The target was a thioredoxin from Pseudomonadota, a member of a family of small proteins that exchange disulfide bonds. The binding site spanned several loops and the neighbouring helices and strand, offering both hydrophobic and charged side chains to an antibody Fv.

Target sequence: MDFLCDVGEADFEERVVARSHQVPVLVDIGAGWCGPCRVLTPLLERLAKEYGGAFVLANVDADENMKLAGRHKVRGFPTVIAYSRGGEIDRFHSAQTEGFLRRFIDGVIARHAAQAAGQLA

Starting Fv: VH: EVQLQQSGPELVKPGASVKISCKASGYTFKMYAMNWVKQSHGKSLEWIGDIFPFNGYTSYNQKFKARATLTVDKSSSTAYMELRSLTSEDSAVYYCVKEDFWSGSEDVLDVWGTGTTVTVSS VL: DIVMTQSPASLAVSLGQRATISCRASKSLYKNRNNKLHWYQQKPGQPPKLLIYLASNLQSGVPVRFSGSGSGTDFTLNIHPVEEEDVATYYCQHSVEEPWTFGSGTKLEIK

In silico complex, binder last:
């Protein structure tokens, strides 16, 4: 599946930053010992499939990628960061309801599309 | 439930240093940032900085950055704040404060520690 | 630094009446879909306690007689009806950017 991947420090620039110019990327930063992460990640994976590639889900294991957690100034787990056009445009943390996730994703997709339509910069 | 037990009161001389401890219980210590807040005269509140126990990364209010050091010991679930070169203006109550777990918002100061009174004598 | 201005500095209210506390920020507190403004209660001799987060959300265990409103730069904490246990100092605080800053507090007393 081209819209669902595990990402680390070595491929973050290609698979998230560069990729976010074509399609929004949600970076899911969590850890195996994080209880709420075990609830959130399956929900995001199911939504990524349902949305059919309208966004990419990039899962990051913070224990294997501590520099990515530091780079994004992660302050707790889970943390989800939306990338568009090479940069962060929004984030949330903690486990969330499916309704919240749909609104967050829809907002990210709309902002990504609006920036493409409106502009050069 | 969630508890932040701080070390006891400190009476120190000007120019000395103090190191305050904050023992956390009732939650997964490495999962949330720990903050430190100064309260002067029981009224003004000032954010000192924070530390994320997972990776030890810190952020500081520039007002305190030269004199404050935040650390953690993950094995004992304890956070520390060291404040150096004390003056009478540092006489205050110092709190450790845990960020919220389920708010959906970063940076919400949820549970406050018991407080540590520091008195700098002249 | 964002300046947080609370008014009034002190307030005396009869039991059962409404207390209204204002907090004004020198810059908009709206970021990432939320107003990053929080309210705390500090009773004498106790640590501060979170009452309201993100302008209007009640923290768990806080009575519904507390409510928060406002957006952008202007925010209000309401207590209605005021009860004896509400004698405390109330602080607003923002978390929009570093450093996080607090208002100077509003002391509530019973008349």
């Amino acid at each position: 599946m081209d819209f669902l991947c595990d990402v680390g420090e070595a491929d973050f620039e290609e698979r998230v930053v560069a990729r976010s110019h074509q399609v929004p990327v949600l970076v899911d930063i969590g850890a195996g010992w994080c209880g709420p992460c075990r609830v959130l990640t399956p929900l995001l994976e199911r939504l990524a499939k349902e949305y059919g590639g309208a966004f990419v889900l990039a899962n990051v294991d913070a224990d294997e990628n501590m520099k990515l957690a530091g780079r994004h100034k992660v302050r707790g787990f889970p943390t989800v960061i939306a990338y568009s056009r090479g940069g962060e445009i929004d984030r949330f943390h903690s486990a969330q309801t499916e309704g919240f996730l749909r609104r967050f994703i829809d907002g990210v997709i709309a902002r990504h599309a609006a920036q493409a339509a409106g502009q050069l910069a | 439930e969630v508890q932040l037990q701080q070390s006891g009161p400190e009476l120190v001389k000007p120019g000395a240093s103090v190191k305050i401890s904050c023992k956390a219980s009732g939650y997964t210590f490495k999962m949330y940032a720990m903050n430190w807040v100064k309260q002067s005269h029981g009224k003004s509140l000032e954010w000192i900085g924070d530390i994320f126990p997972f990776n030890g990364y810190t952020s500081y209010n520039q007002k305190f950055k030269a004199r404050a050091t935040l650390t953690v010991d993950k094995s004992s679930s304890t956070a520390y704040m060291e404040l150096r070169s004390l003056t009478s203006e540092d006489s205050a109550v110092y709190y450790c404060v845990k960020e919220d777990f389920w708010s959906g918002s970063e940076d919400v100061l949820d549970v406050w520690g018991t407080g540590t009174t520091v008195t700098v004598s002249s | 630094d964002i300046v947080m201005t609370q008014s009034p500095a002190s307030l005396a209210v009869s039991l059962g009446q409404r207390a209204t506390i204002s907090c004004r920020a020198s810059k908009s507190l709206y970021k990432n879909r939320n107003n990053k403004l929080h309210w705390y209660q500090q009773k004498p001799g106790q640590p501060p306690k979170l009452l309201i987060y993100l302008a209007s959300n009640l923290q768990s265990g806080v009575p519904v007689r507390f409510s928060g409103s406002g957006s952008g730069t202007d925010f209000t904490l309401n207590i209605h009806p005021v009860e004896e246990e509400d004698v405390a100092t109330y602080y607003c605080q923002h978390s929009v950017e570093e450093p996080w800053t607090f208002g100077s507090g509003t002391k509530l007393e019973i008349k």

Residues are numbered sequentially along each chain. In the starting model, VH CDR-H1 and CDR-H2 covered target W33 and F77, acidic VH residues paired with target R75, and CDR-H3 and VL CDR-L1 met the target strand from D90 to H93. All structures and binding outcomes were computational predictions, and none was measured. Each step modified the template, meaning the best design so far.

## Step 1: VH D100G + VL R33N

VH D100 only grazed target H93, whereas VL R33 formed a salt bridge with target D90 and lay against F104. Computed binding went down, and the template was unchanged. VH G100 still grazed H93, but VL N33 merely brushed target D90 and R111. Losing arginine's charge and reach was the likely cost, although glycine may also have loosened CDR-H3.

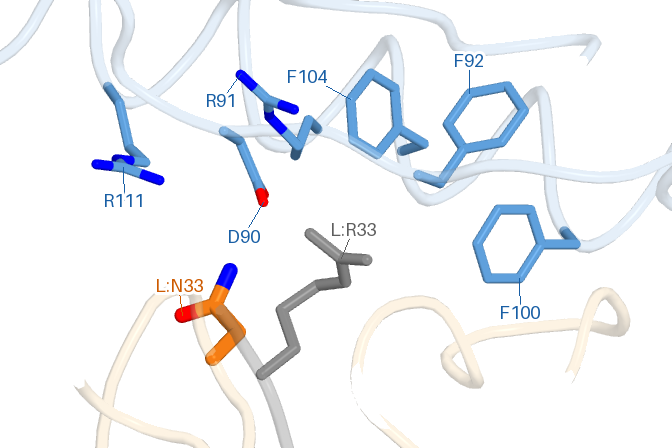
VL R33N is shown with the old side chain in gray, the new one in orange, and target residues including D90, F104 and R111 in blue. The close-ups each come from a single predicted structure, whose polar contacts are dashed; the text counts only contacts that most of the models share.

## Step 2: VH Y57F

VH Y57, in CDR-H2, rested on target G70. Removing its hydroxyl left predicted affinity about the same, so tyrosine stayed. Phenylalanine made only faint contact with target G70 and K73, suggesting that neither the hydroxyl nor close packing on G70 contributed much.

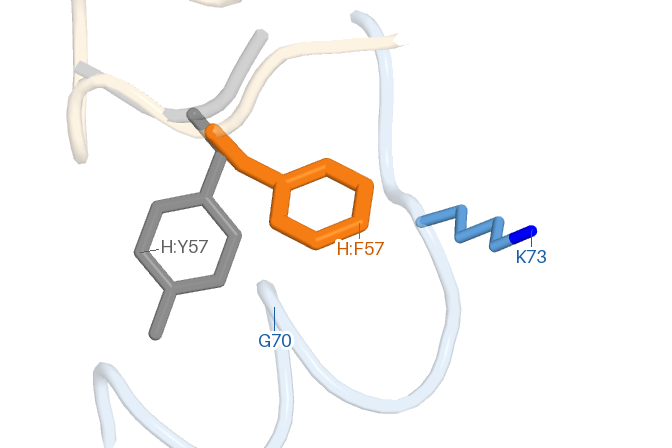
VH Y57F appears beside target G70 and K73.

## Step 3: VH D100T + S105R

Within CDR-H3, D100 lightly touched target H93, and S105 made a backbone hydrogen bond to it. The variant ranked worse and was set aside. Neither new residue held a lasting contact with the target. The missing hydrogen bond or an altered loop shape could have been responsible.

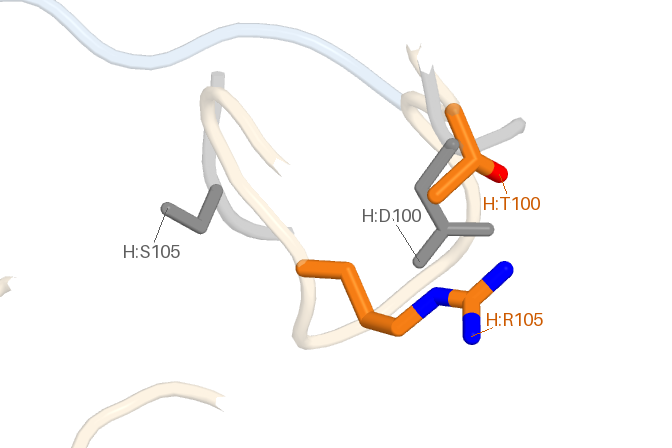
VH D100T + S105R is shown with the old binder laid onto the new pose and no target residue near enough to draw.

## Step 4: VH F54S + W102L

VH F54 nestled among target W33, A62, D63, M66 and F77, while VH W102 lay against target P36 and A95. This pair came out behind in the prediction and was dropped. Serine kept only F77, and leucine had no stable contact. New interactions elsewhere, including VH N55 against target M66 and a backbone hydrogen bond from VH G104 to target H93, apparently could not make up for the lost aromatic surface.

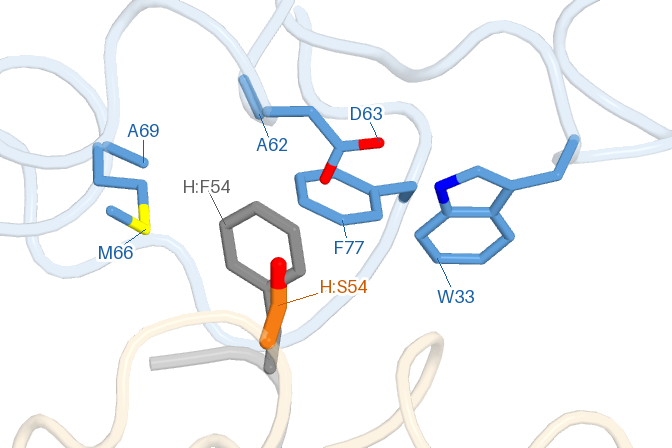
VH F54S is drawn among target W33, A62, D63, M66 and F77.

## Step 5: VH F52W

VH F52, in CDR-H2, lay along the target loop from V74 to F77. With tryptophan there, predicted affinity decreased sharply, and phenylalanine was retained. The larger ring kept the loop contacts, reached target A69 and hydrogen-bonded to the backbone of R75, so the contacts alone did not explain the result. Its bulk may have strained a closely fitted position.

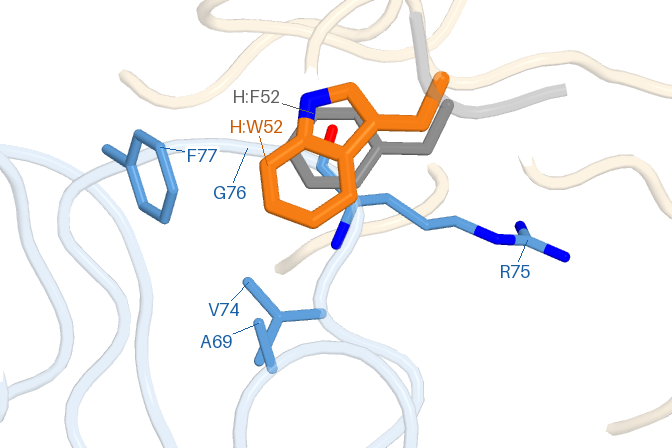
VH F52W is shown with target A69 and V74 through F77.

## Step 6: VH F52M + F54L

Together, these phenylalanines covered target V74 through F77 and the patch around W33, A62 and M66. The double substitution was expected to be a weaker binder and was not kept. Methionine held only target R75 and F77, and leucine only A62 and F77. Although VH N55 gained packing and a hydrogen bond at target M66, aliphatic side chains seemed to cover this surface less well than flat rings.

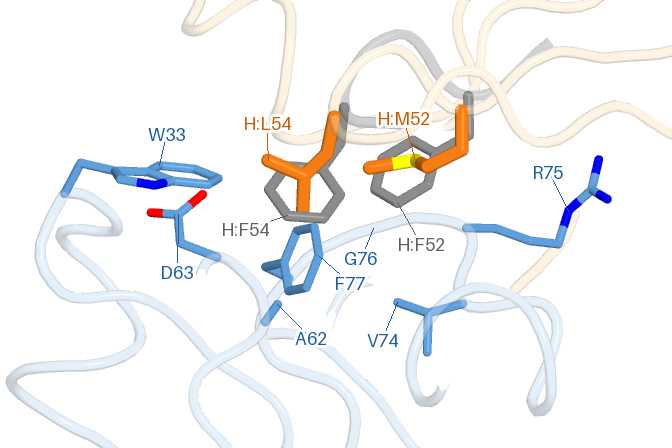
VH F52M + F54L appears with target W33, A62, D63 and V74 through F77.

## Step 7: VH T28W + Y32D

In CDR-H1, T28 leaned on target W33, and Y32 just reached target R75. Computed binding went down steeply, leaving the template as it was. Tryptophan only skimmed target W33, C34 and G35, and aspartate brushed R75 and G76 without forming a salt bridge. A poorly accommodated ring or an unpaired charge could each have been costly.

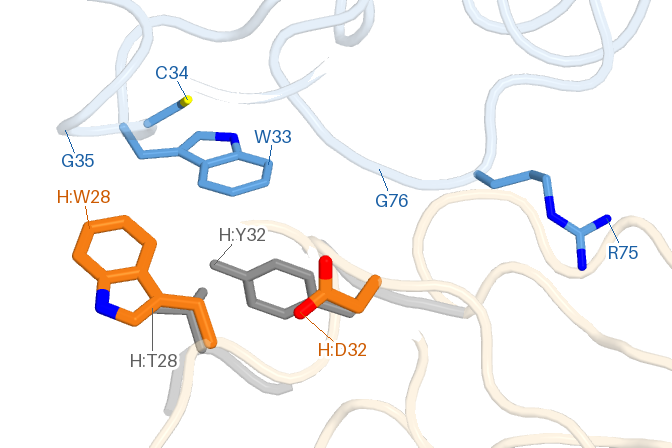
VH T28W + Y32D is drawn with target W33, C34, G35, R75 and G76.

## Step 8: VL N32Y

VL N32, in CDR-L1, made glancing contact with target I89, D90 and R91. Predicted affinity increased, and this variant became the template. Tyrosine lay along the target strand from E88 to R91 and hydrogen-bonded to E88, while neighbouring VL R33 gained a hydrogen bond to the backbone of target R91. The longer, polar-tipped ring probably filled space that asparagine had left open.

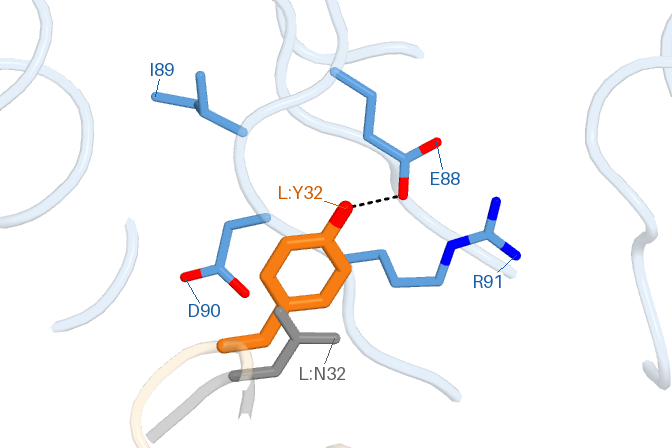
VL N32Y is shown alongside target E88, I89, D90 and R91.

## Step 9: VL E98D

VL E98, in CDR-L3, formed a salt bridge with target K73. The shorter acid ranked about level with the template and was not adopted. Aspartate made no persistent target contact, which suggested that the bridge to K73 was worth little at this stage.

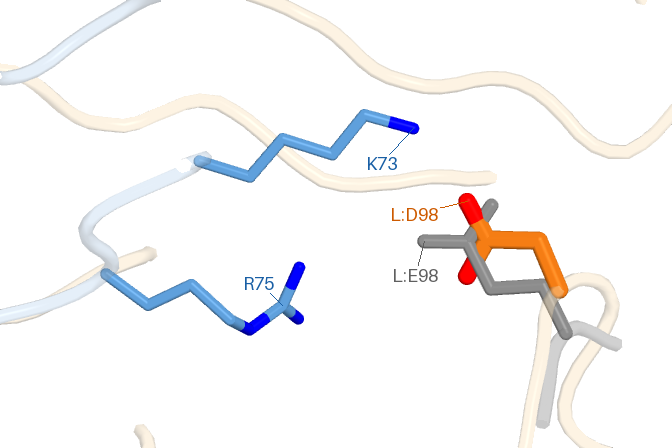
VL E98D appears with target K73 and R75.

## Step 10: VH E99L + S103D

In CDR-H3, E99 both packed against target R75 and formed a salt bridge with it, while S103 had no regular partner on the target. The pair came out ahead in the prediction and was carried forward. Leucine kept the packing, and VL E98 gained a salt bridge to R75. VH D103 only brushed target Q96 and F100, and VH F101 lost its contacts with target R75 and S94. Leucine may have suited the arginine's hydrocarbon stem while other acids balanced its charge, but neither substitution was tested alone.

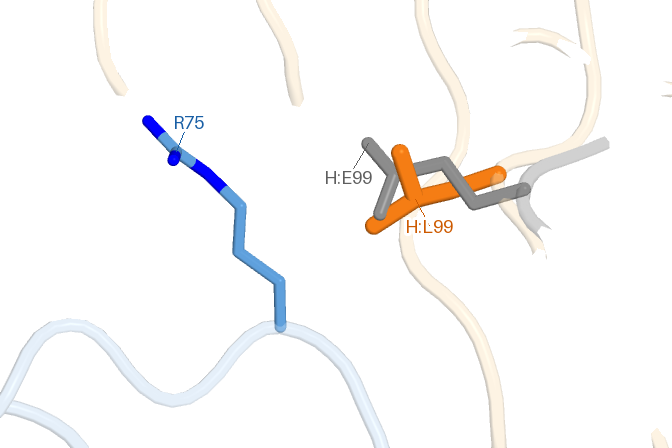
VH E99L is drawn beside target R75.

## Step 11: VH F54I

VH F54 still occupied the patch formed by target W33, A62, D63, M66 and F77. The isoleucine variant ranked far worse and was discarded. It kept W33 and F77 but lost the helical residues A62, D63 and M66. As with serine and leucine earlier, a smaller side chain apparently could not span the patch, and hydrophobicity alone was not enough.

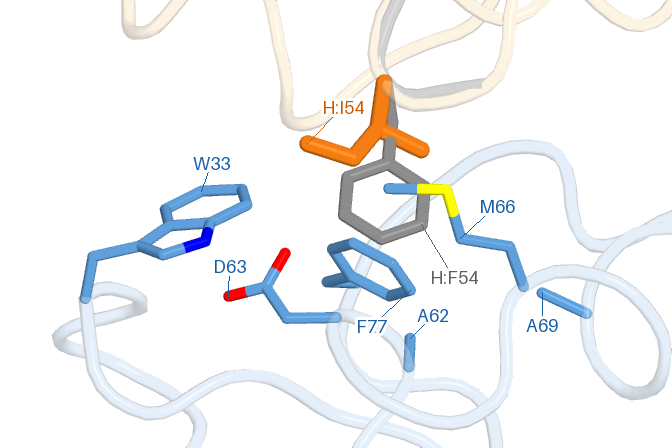
VH F54I is shown among target W33, A62, D63, M66 and F77.

## Step 12: VH N55H + Y57T

In CDR-H2, N55 lightly touched target M66, A69 and G70, and Y57 sat against G70. The result was expected to be a much weaker binder, so the template stood. Histidine settled against target A69, while threonine scarcely reached G70. Since step 2 had loosened the G70 contact without penalty, crowding by histidine or loss of the ring at VH position 57 seemed likelier causes.

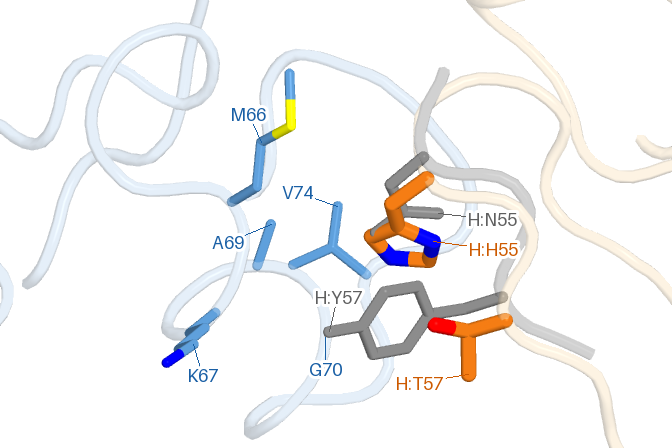
VH N55H + Y57T appears with target M66, K67, A69, G70 and V74.

## Step 13: VH S59R + L99G

VH S59 grazed target K73 and R75, and VH L99 supported R75. Predicted affinity decreased greatly, and both substitutions were rejected. The new arginine pressed a like charge against R75, while glycine offered no packing. VL E98 lost its salt bridges to target K73 and R75, and VH M31 lost its backbone hydrogen bond with target F77. Repulsion, a cavity left by leucine, or both probably disturbed the surrounding interface.

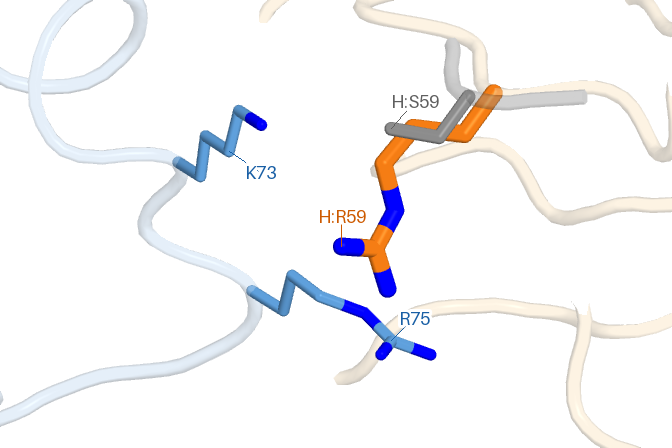
VH S59R is drawn with target K73 and R75.

## Step 14: VH E106G + VL Q59H

In the template, VH E106 lay against target R91, while VL Q59, in CDR-L2, had no consistent target contact. Computed binding went up, making this variant the new template. Neither new residue engaged the target steadily. Elsewhere, VH F101 regained its packing on target R75, and VH D107 lost a salt bridge to it. The contacts offered no clear explanation. Glycine may have let CDR-H3 settle differently, but its effect was not separated from that of the VL substitution.

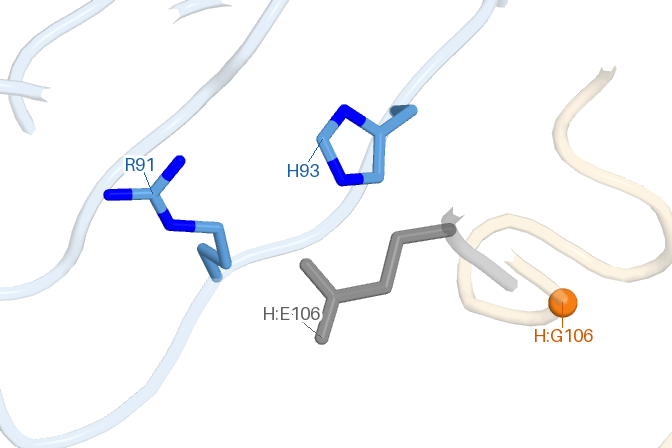
VH E106G is shown with target R91 and H93.

## Step 15: VH Y32F + S59G

VH Y32 made slight contact with target R75, and VH S59 now hydrogen-bonded to that arginine. Computed binding was essentially unchanged, and the template was kept. Phenylalanine skimmed target R75 and G76, and glycine gave up the hydrogen bond, while VH T28 and M31 gained packing on target W33 and F77, respectively. Either the bond mattered little or these gains offset it.

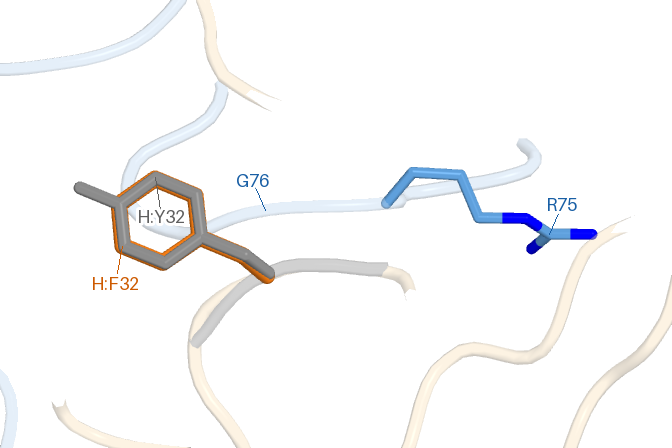
VH Y32F appears beside target R75 and G76.

## The final design and what the target favored

The best design was the template from step 14, which ranked far better than the starting Fv and had a confidently predicted interface. It carried VH E99L + S103D + E106G and VL N32Y + Q59H.

Final Fv: VH: EVQLQQSGPELVKPGASVKISCKASGYTFKMYAMNWVKQSHGKSLEWIGDIFPFNGYTSYNQKFKARATLTVDKSSSTAYMELRSLTSEDSAVYYCVKLDFWDGSGDVLDVWGTGTTVTVSS VL: DIVMTQSPASLAVSLGQRATISCRASKSLYKYRNNKLHWYQQKPGQPPKLLIYLASNLHSGVPVRFSGSGSGTDFTLNIHPVEEEDVATYYCQHSVEEPWTFGSGTKLEIK

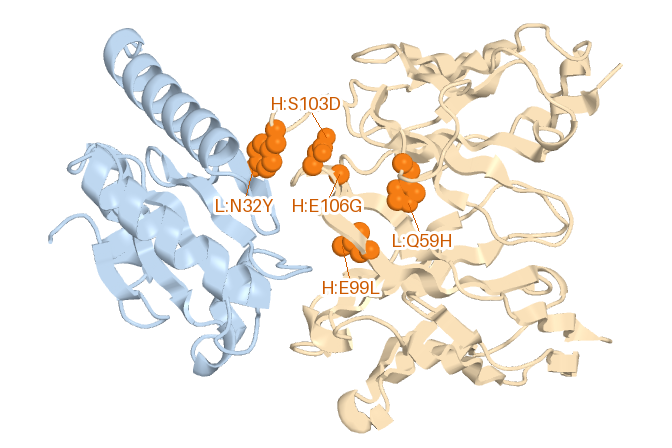
The whole final complex is shown with the target in pale blue, the binder in pale orange, and side chains that differ from the start as orange spheres.

The predictions favored phenylalanine at VH 52, along target V74 through F77, and at VH 54, between target W33, F77 and the adjacent helix. Around target R75, they favored the acids VH D50 and VL E98 together with nonpolar packing from VH L99 and F101. On the target strand, they favored tyrosine at VL 32, reaching E88, and arginine at VL 33, pairing with D90. Backbone hydrogen bonds from VH M31, A33 and G104 to target F77, R75 and H93, respectively, completed the modelled grip.

The clearest changes to avoid were a larger ring at VH 52 and a smaller, nonaromatic side chain at VH 54. Paired substitutions also argued, less directly, against adding positive charge or removing packing beside target R75, and against shortening VL R33.